# Substitutions in a nanobody against a Microcystis LynD/TruD domain protein

The starting design was a 122-residue nanobody (VHH) that could not be placed on its target with any confidence. The target was a LynD/TruD winged helix-turn-helix-like domain-containing protein from Microcystis, possibly just one domain of it.

Target sequence: MFNQLDWNPAYSIETLEPNTVFFLSERESICFQEPLYYRLVRLIDGQRNLDEIIDILQLEFLQNQEINPNNPNSFAVIINYSLAIQKAIFQLYKQGFLLEKKELLPSNLAILCHHLQVSQSQAFERLS

Starting nanobody: QVQLVESGGGLVQPGGSLRLSCAASGFSYIILSVGWYRQAPGKQRELVARFLGRNITLYADSVKGRFTISGDNAKNTVYLQMNSLKPEDTAVYYCNALEGVDPSSSEAEDYWGQGTQVTVSS

Computed backbone of the complex, before any changes:
Amino acid sequence: MFNQLDWNPAYSIETLEPNTVFFLSERESICFQEPLYYRLVRLIDGQRNLDEIIDILQLEFLQNQEINPNNPNSFAVIINYSLAIQKAIFQLYKQGFLLEKKELLPSNLAILCHHLQVSQSQAFERLS
Amino acid sequence: QVQLVESGGGLVQPGGSLRLSCAASGFSYIILSVGWYRQAPGKQRELVARFLGRNITLYADSVKGRFTISGDNAKNTVYLQMNSLKPEDTAVYYCNALEGVDPSSSEAEDYWGQGTQVTVSS
Repeated sequence: MFNQLDWNPAYSIETLEPNTVFFLSERESICFQEPLYYRLVRLIDGQRNLDEIIDILQLEFLQNQEINPNNPNSFAVIINYSLAIQKAIFQLYKQGFLLEKKELLPSNLAILCHHLQVSQSQAFERLS
Repeated sequence: QVQLVESGGGLVQPGGSLRLSCAASGFSYIILSVGWYRQAPGKQRELVARFLGRNITLYADSVKGRFTISGDNAKNTVYLQMNSLKPEDTAVYYCNALEGVDPSSSEAEDYWGQGTQVTVSS
């Protein structure tokens, strides 16, 4: 489904510890206080698919929580965390902050599309 | 529609080996976990081995060191290599997959294969 994910270049992304993320553009400034969003902006770099992102975050979660993988209750906790990751990525995609890499235009054109309120995928089809 | 098809079961002597396969198809969303459970006559279904993502594996204590779960992402297939088989490993082995069925929510759904019989003769 999401083979490669990257940030919409129409936004400048800024973070503030512990859990604050800003998406800044010429049209809007949006702030979130979301632990998963904070972690995702530091992890998603255009080179990873959804499975790879989930794998990395699961391993970090296990290490930070000292979870015993042989305990069935621990397995359920990890599953619920993985669902939260999937939901966070979908919400960022639905809101247009995160795109599939194949939908991206060069940064200058993506910024122009955002300014003109034109879809990048529609613009990509016309320029191809 | 989701389908899980197990194969590779059979009759084997103690100390022998078998390799089970589970071919998965028909998923629309992300597969969060896939693995193997077994059920012996008169017993509850129990976990044997399971992936969470691609880096985390969980094994039942009774099979650790003898069984290995692996996968082929290109074929959507999961394998269970069973070595040093014992009579107590006799059971129906089920493939299980957990799919996040709506990426806008925290809901997931379990899917099960019909099972493959493994019999270890004493």

All structures and changes in binding were computed, with none measured experimentally. Residues are numbered sequentially along each chain, without an antibody numbering scheme. Each step was compared with the template, the best design up to that point.

## Step 1: G100→S

G100→S, in CDR3, ranked better and became the template. The serine donated or accepted a hydrogen bond at target Q86, a polar helix residue well suited to a hydroxyl partner. The uncertain starting pose allowed no comparison with glycine's contacts.

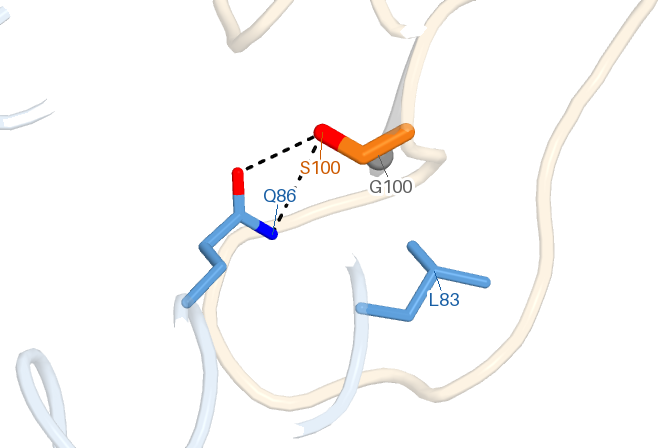
G100→S, with the old residue in gray, the new side chain in orange and target L83 and Q86 in blue. Throughout, dashed lines are the polar contacts of just the one model drawn; a bond that most other predictions lack is treated as absent in the text.

## Step 2: N55→K

In CDR2, N55→K was predicted to be beneficial and was kept. Asparagine had hydrogen-bonded to target D55, whereas lysine lay against it. A positive charge near this acid may have helped, although no salt bridge appeared. Binder P103 also gained contact with target Q86.

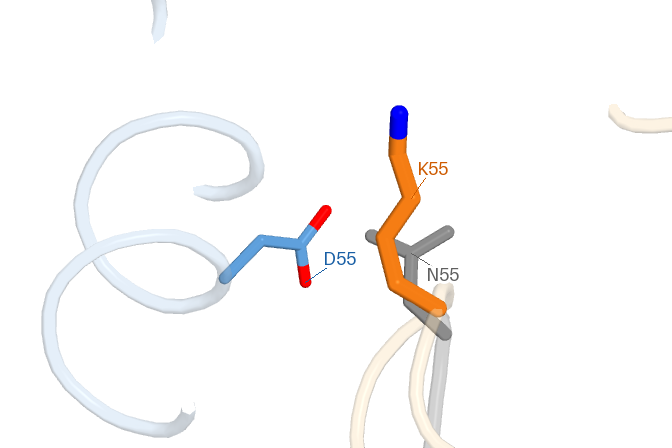
Binder N55→K beside target D55.

## Step 3: L52→F

The modelled interaction got weaker with L52→F in CDR2, so leucine stayed. Phenylalanine retained target F75 and I78 and added I79, but binder S33 lost F75 and binder P103 lost Q86. The ring may have disturbed the surrounding fit.

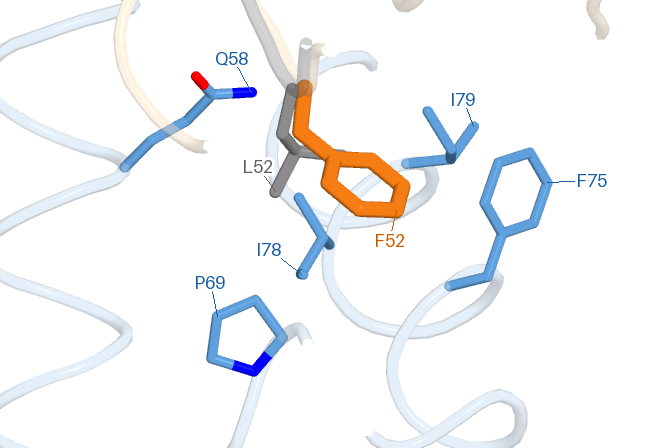
L52→F among target Q58, P69, F75, I78 and I79.

## Step 4: D102→R

D102→R, in CDR3, was computed to be unfavorable and was dropped. A backbone hydrogen bond to target Q86 gave way to a glancing contact. Since that bond involved the main chain, arginine may have acted by changing the loop's shape.

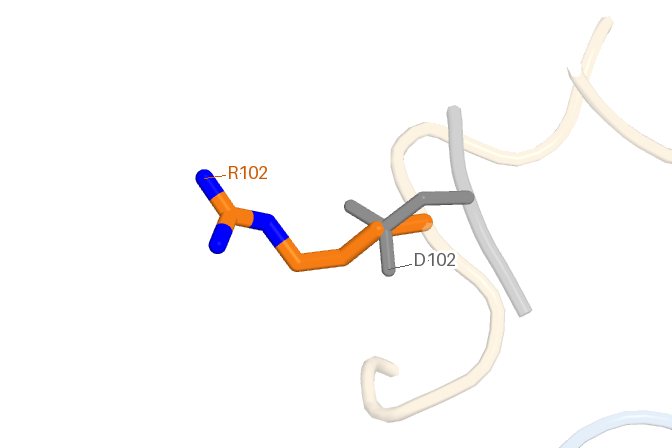
D102→R, with no target residue near enough to draw.

## Step 5: L98→F

L98→F, also in CDR3, ranked worse and was discarded. Leucine had rested against target F75 and I79, while phenylalanine kept only F75. A branched aliphatic side chain apparently fitted this hydrophobic patch better than a flat ring.

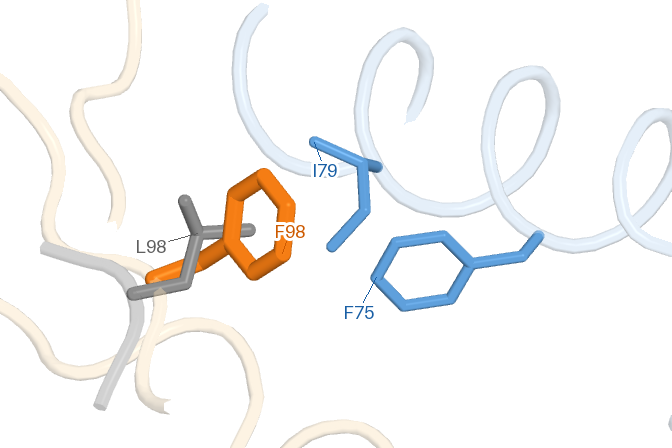
L98→F with target F75 and I79.

## Step 6: S100→T

S100→T was predicted to be deleterious, and serine remained. Threonine preserved the hydrogen bond to target Q86 and added packing against L83 and Q86, but binder P103 lost its Q86 contact. The extra methyl group may have crowded CDR3 against the helix.

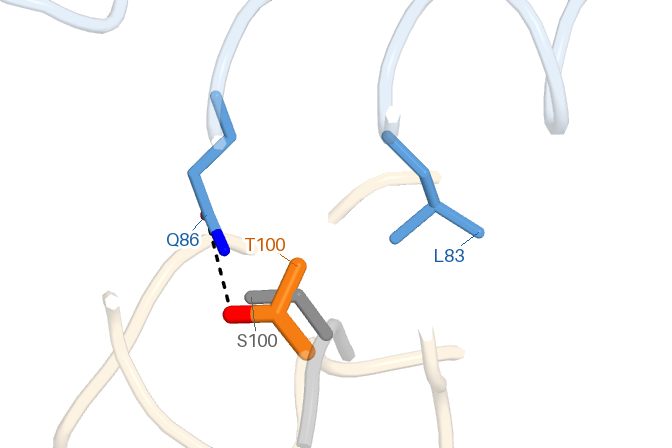
S100→T beside target L83 and Q86.

## Step 7: T57→K

With T57→K in CDR2, the modelled interaction got stronger, and lysine was carried forward. Neither residue made a lasting contact with the target. Binder L52 gained target Q58, but the contacts did not clearly explain the improvement.

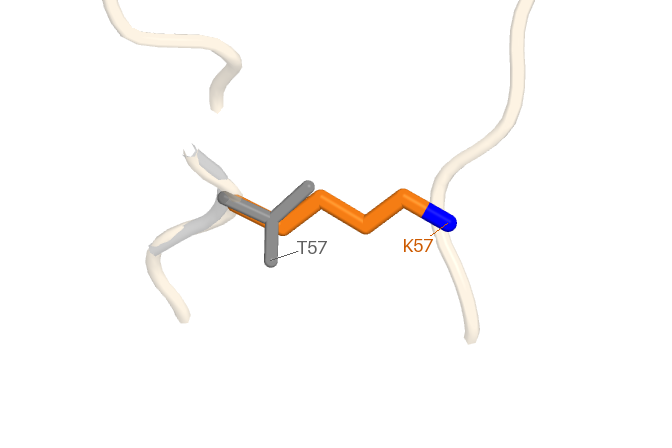
T57→K, with no target residue within drawing distance.

## Step 8: G53→S

G53→S, in CDR2, ranked far worse and was rejected. Glycine had only grazed target D55 and Q58, whereas serine hydrogen-bonded to Q58. Neighboring contacts rearranged: binder L52 shifted from Q58 to target P69 and F75, and binder R54 traded its backbone hydrogen bond to D55 for packing. The new bond probably came at a cost to the loop's fit.

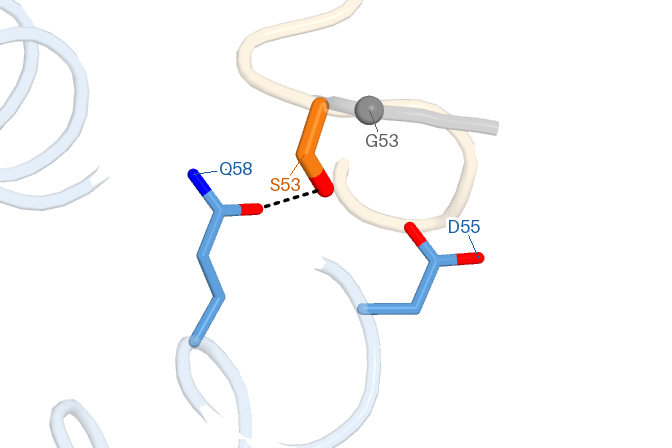
G53→S near target D55 and Q58.

## Step 9: L52→F

On the updated template, L52→F was computed to be unfavorable and was again set aside. Leucine had contacted target Q58 and I78, while the ring met F75, I78 and I79. As before, binder S33 lost F75, suggesting that the extra bulk displaced a neighbor.

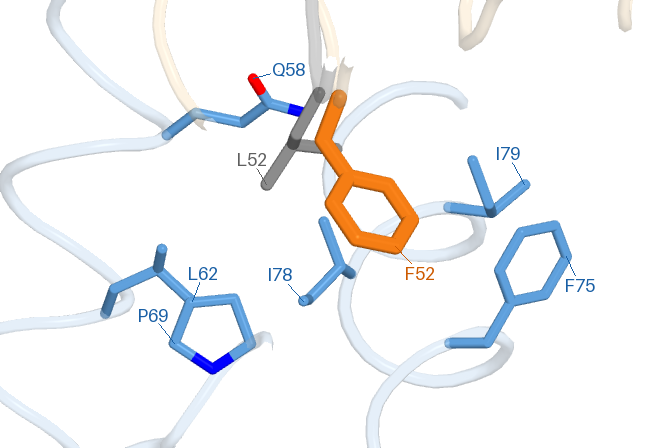
L52→F with target Q58, L62, P69, F75, I78 and I79.

## Step 10: S100→A/D102→P/P103→L

The CDR3 combination S100→A/D102→P/P103→L weakened the modelled interaction and was not kept. Both the hydrogen bond from binder S100 and the backbone bond from D102 to target Q86 disappeared. Leucine retained proline's contacts with target M1 and F90 and added Q86, while binder Y59 gained a backbone hydrogen bond to target N70. The lost Q86 bonds were a plausible cause, but no substitution was isolated.

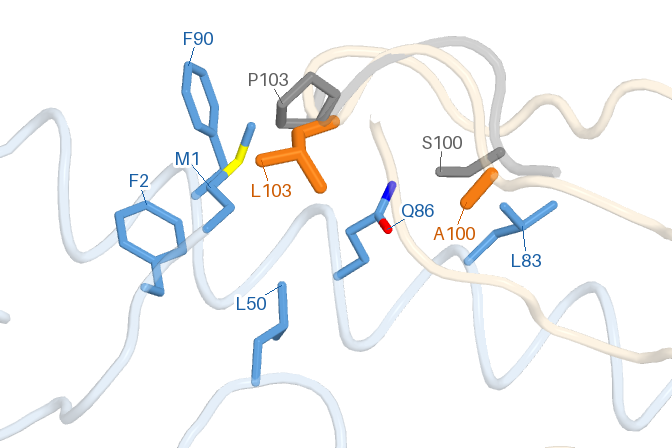
P103→L and S100→A with target M1, F2, L50, L83, Q86 and F90.

## Step 11: I30→Y/L58→F/S106→D

I30→Y/L58→F/S106→D was computed to be favorable, and all three entered the template. In CDR1, isoleucine had touched target L50, I54 and Q86, whereas tyrosine lay against D51 and I54. In CDR2, position 58 exchanged target P69 for N70, P72 and F75, where proline and phenylalanine offered good surfaces for an aromatic ring. In CDR3, serine had merely brushed target L83 and K87, but aspartate formed a salt bridge with K87.

Elsewhere, binder L47 and L52 gained hydrophobic contacts, while binder R54 lost its backbone bond to target D55. The benefit could not be assigned to any one substitution.

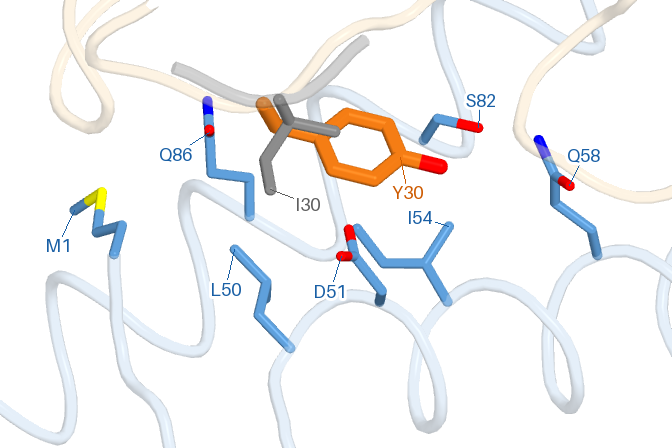
I30→Y among target residues including L50, D51, I54 and Q86.

## Step 12: I56→V

Shortening a CDR2 side chain with I56→V ranked worse, so isoleucine stayed. It had spanned target Q58, L62 and P69, while valine reached only L62. Binder R54 also lost packing against target D55. Isoleucine's extra carbon seemed to supply useful reach.

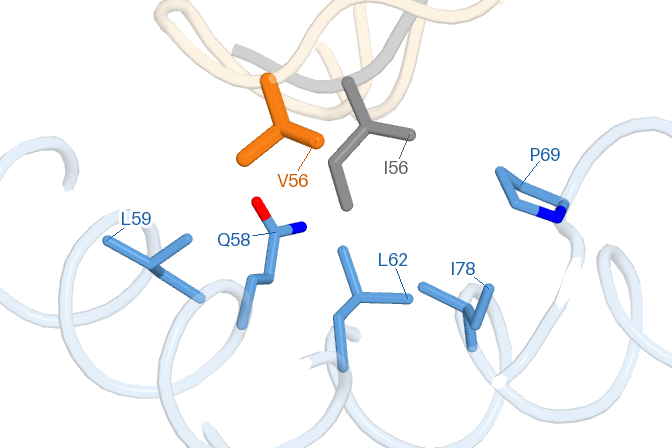
I56→V with target Q58, L59, L62, P69 and I78.

## Step 13: A108→L

A108→L, in CDR3, was predicted to be strongly deleterious and was discarded. Alanine had no persistent target contact, whereas leucine reached target L83. Despite other gains, including a salt bridge from binder R54 to target D51, binder L47 and F58 both lost target F75, and P103 lost Q86. The larger side chain may have tilted the nanobody away from its hydrophobic seat.

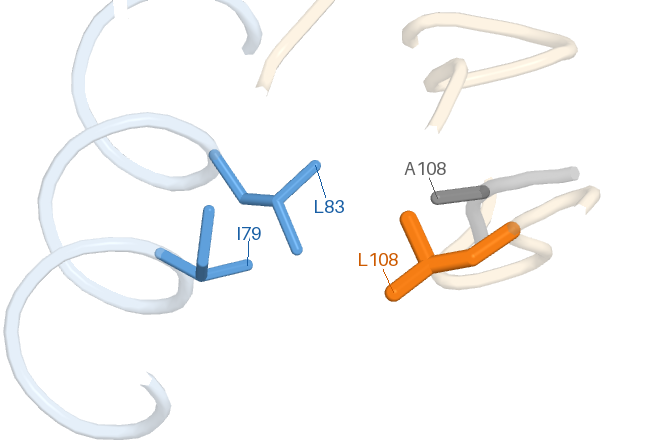
A108→L near target I79 and L83.

## Step 14: G53→S

Repeated on the newer template, G53→S ranked worse, and glycine was retained. Both residues only skimmed target Q58, and binder R54 gained a salt bridge to target D51. These contacts did not explain the decline, though the loop may have needed a backbone conformation that glycine adopts more easily.

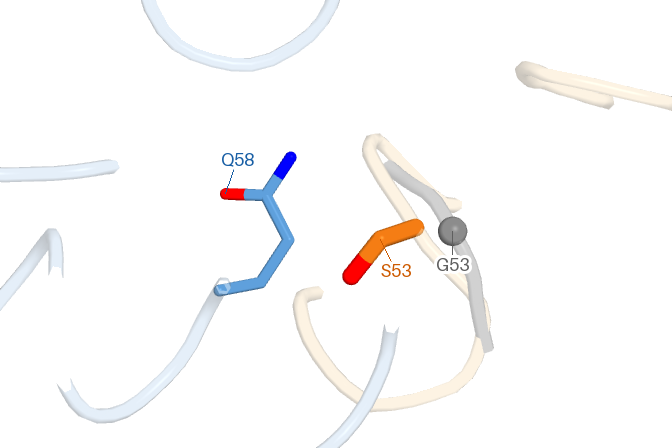
G53→S beside target Q58.

## Step 15: L52→F/G53→S/R54→P

The CDR2 combination L52→F/G53→S/R54→P was computed to be unfavorable, leaving the template unchanged. Phenylalanine met the same target residues as leucine, and serine made only faint contacts. Proline gave up arginine's packing against target D51 and D55 and its salt bridge to D55, while binder D102 and P103 gained backbone bonds to target Q86. Losing the charge pair may have hurt, but the other two substitutions had each ranked worse alone.

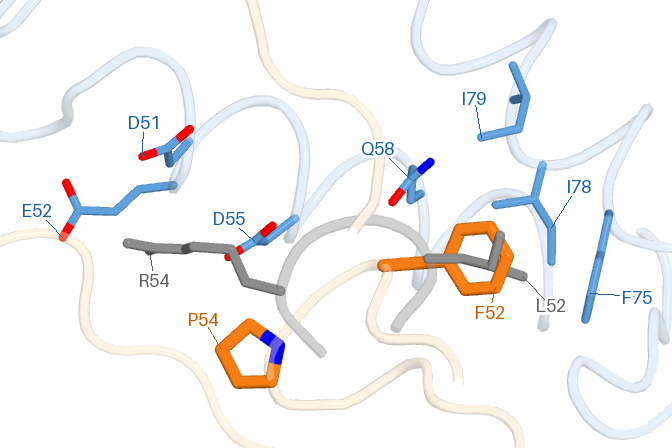
L52→F and R54→P with target residues including D51, D55, F75, I78 and I79.

## Step 16: G53→Y

G53→Y made the modelled interaction much weaker and was rejected. Where glycine had scarcely met target Q58, tyrosine hydrogen-bonded to D51 and leaned on I54. Binder K55 gained a salt bridge to target D55, but binder Y30, L32 and L47 lost target D51, S82 and F75, respectively. As with serine, adding a side chain probably compromised the loop's fit.

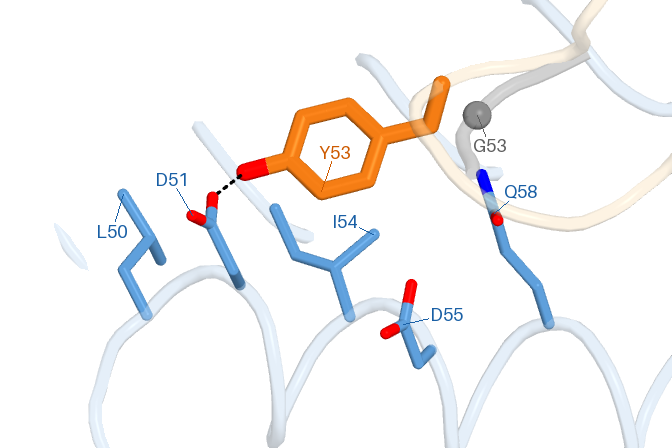
G53→Y among target L50, D51, I54, D55 and Q58.

## The resulting design: I30→Y/N55→K/T57→K/L58→F/G100→S/S106→D

The best design was the template from step 11. It ranked far better than the start, and its interface was predicted with moderate confidence.

Final nanobody: QVQLVESGGGLVQPGGSLRLSCAASGFSYYILSVGWYRQAPGKQRELVARFLGRKIKFYADSVKGRFTISGDNAKNTVYLQMNSLKPEDTAVYYCNALESVDPSSDEAEDYWGQGTQVTVSS

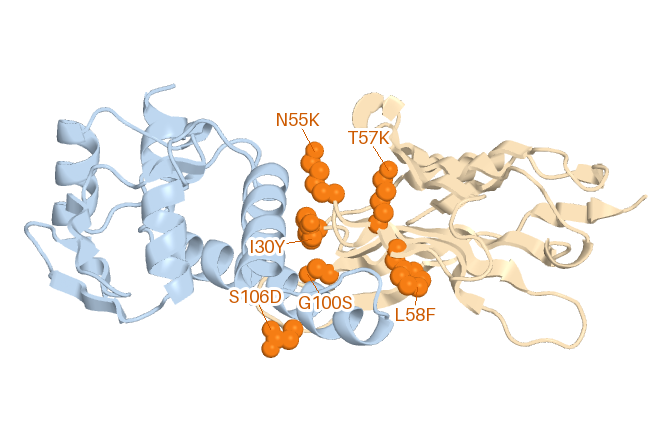
The whole final complex, with the target in pale blue, the binder in pale orange and side chains that differ from the start as orange spheres.

## What this target wants from a binder

The predictions favored close hydrophobic packing around target F75, I78 and I79, supplied by binder L32, framework L47, L52, F58 and L98, with R50 also against F75. Leucine was preferred to phenylalanine at 52 and 98. Nearby, isoleucine at 56 reached more of the target than valine did.

Around that patch, the models favored complementary polar groups: basic binder R54 and K55 near target D55, a small hydroxyl at binder 100 for target Q86, and acidic binder D106 opposite target K87. Binder Y30 covered target D51 and I54, while binder P103 and S104 met target F90. Y30, F58 and D106 were supported only as a group, and K57 helped without a steady contact.

The predictions argued against replacing binder G53, enlarging A108 to leucine, putting threonine at 100 or putting arginine at 102. Several lower-ranked substitutions gained a local contact while others were lost, so added bulk was best avoided wherever it disturbed the existing fit around target F75 and Q86.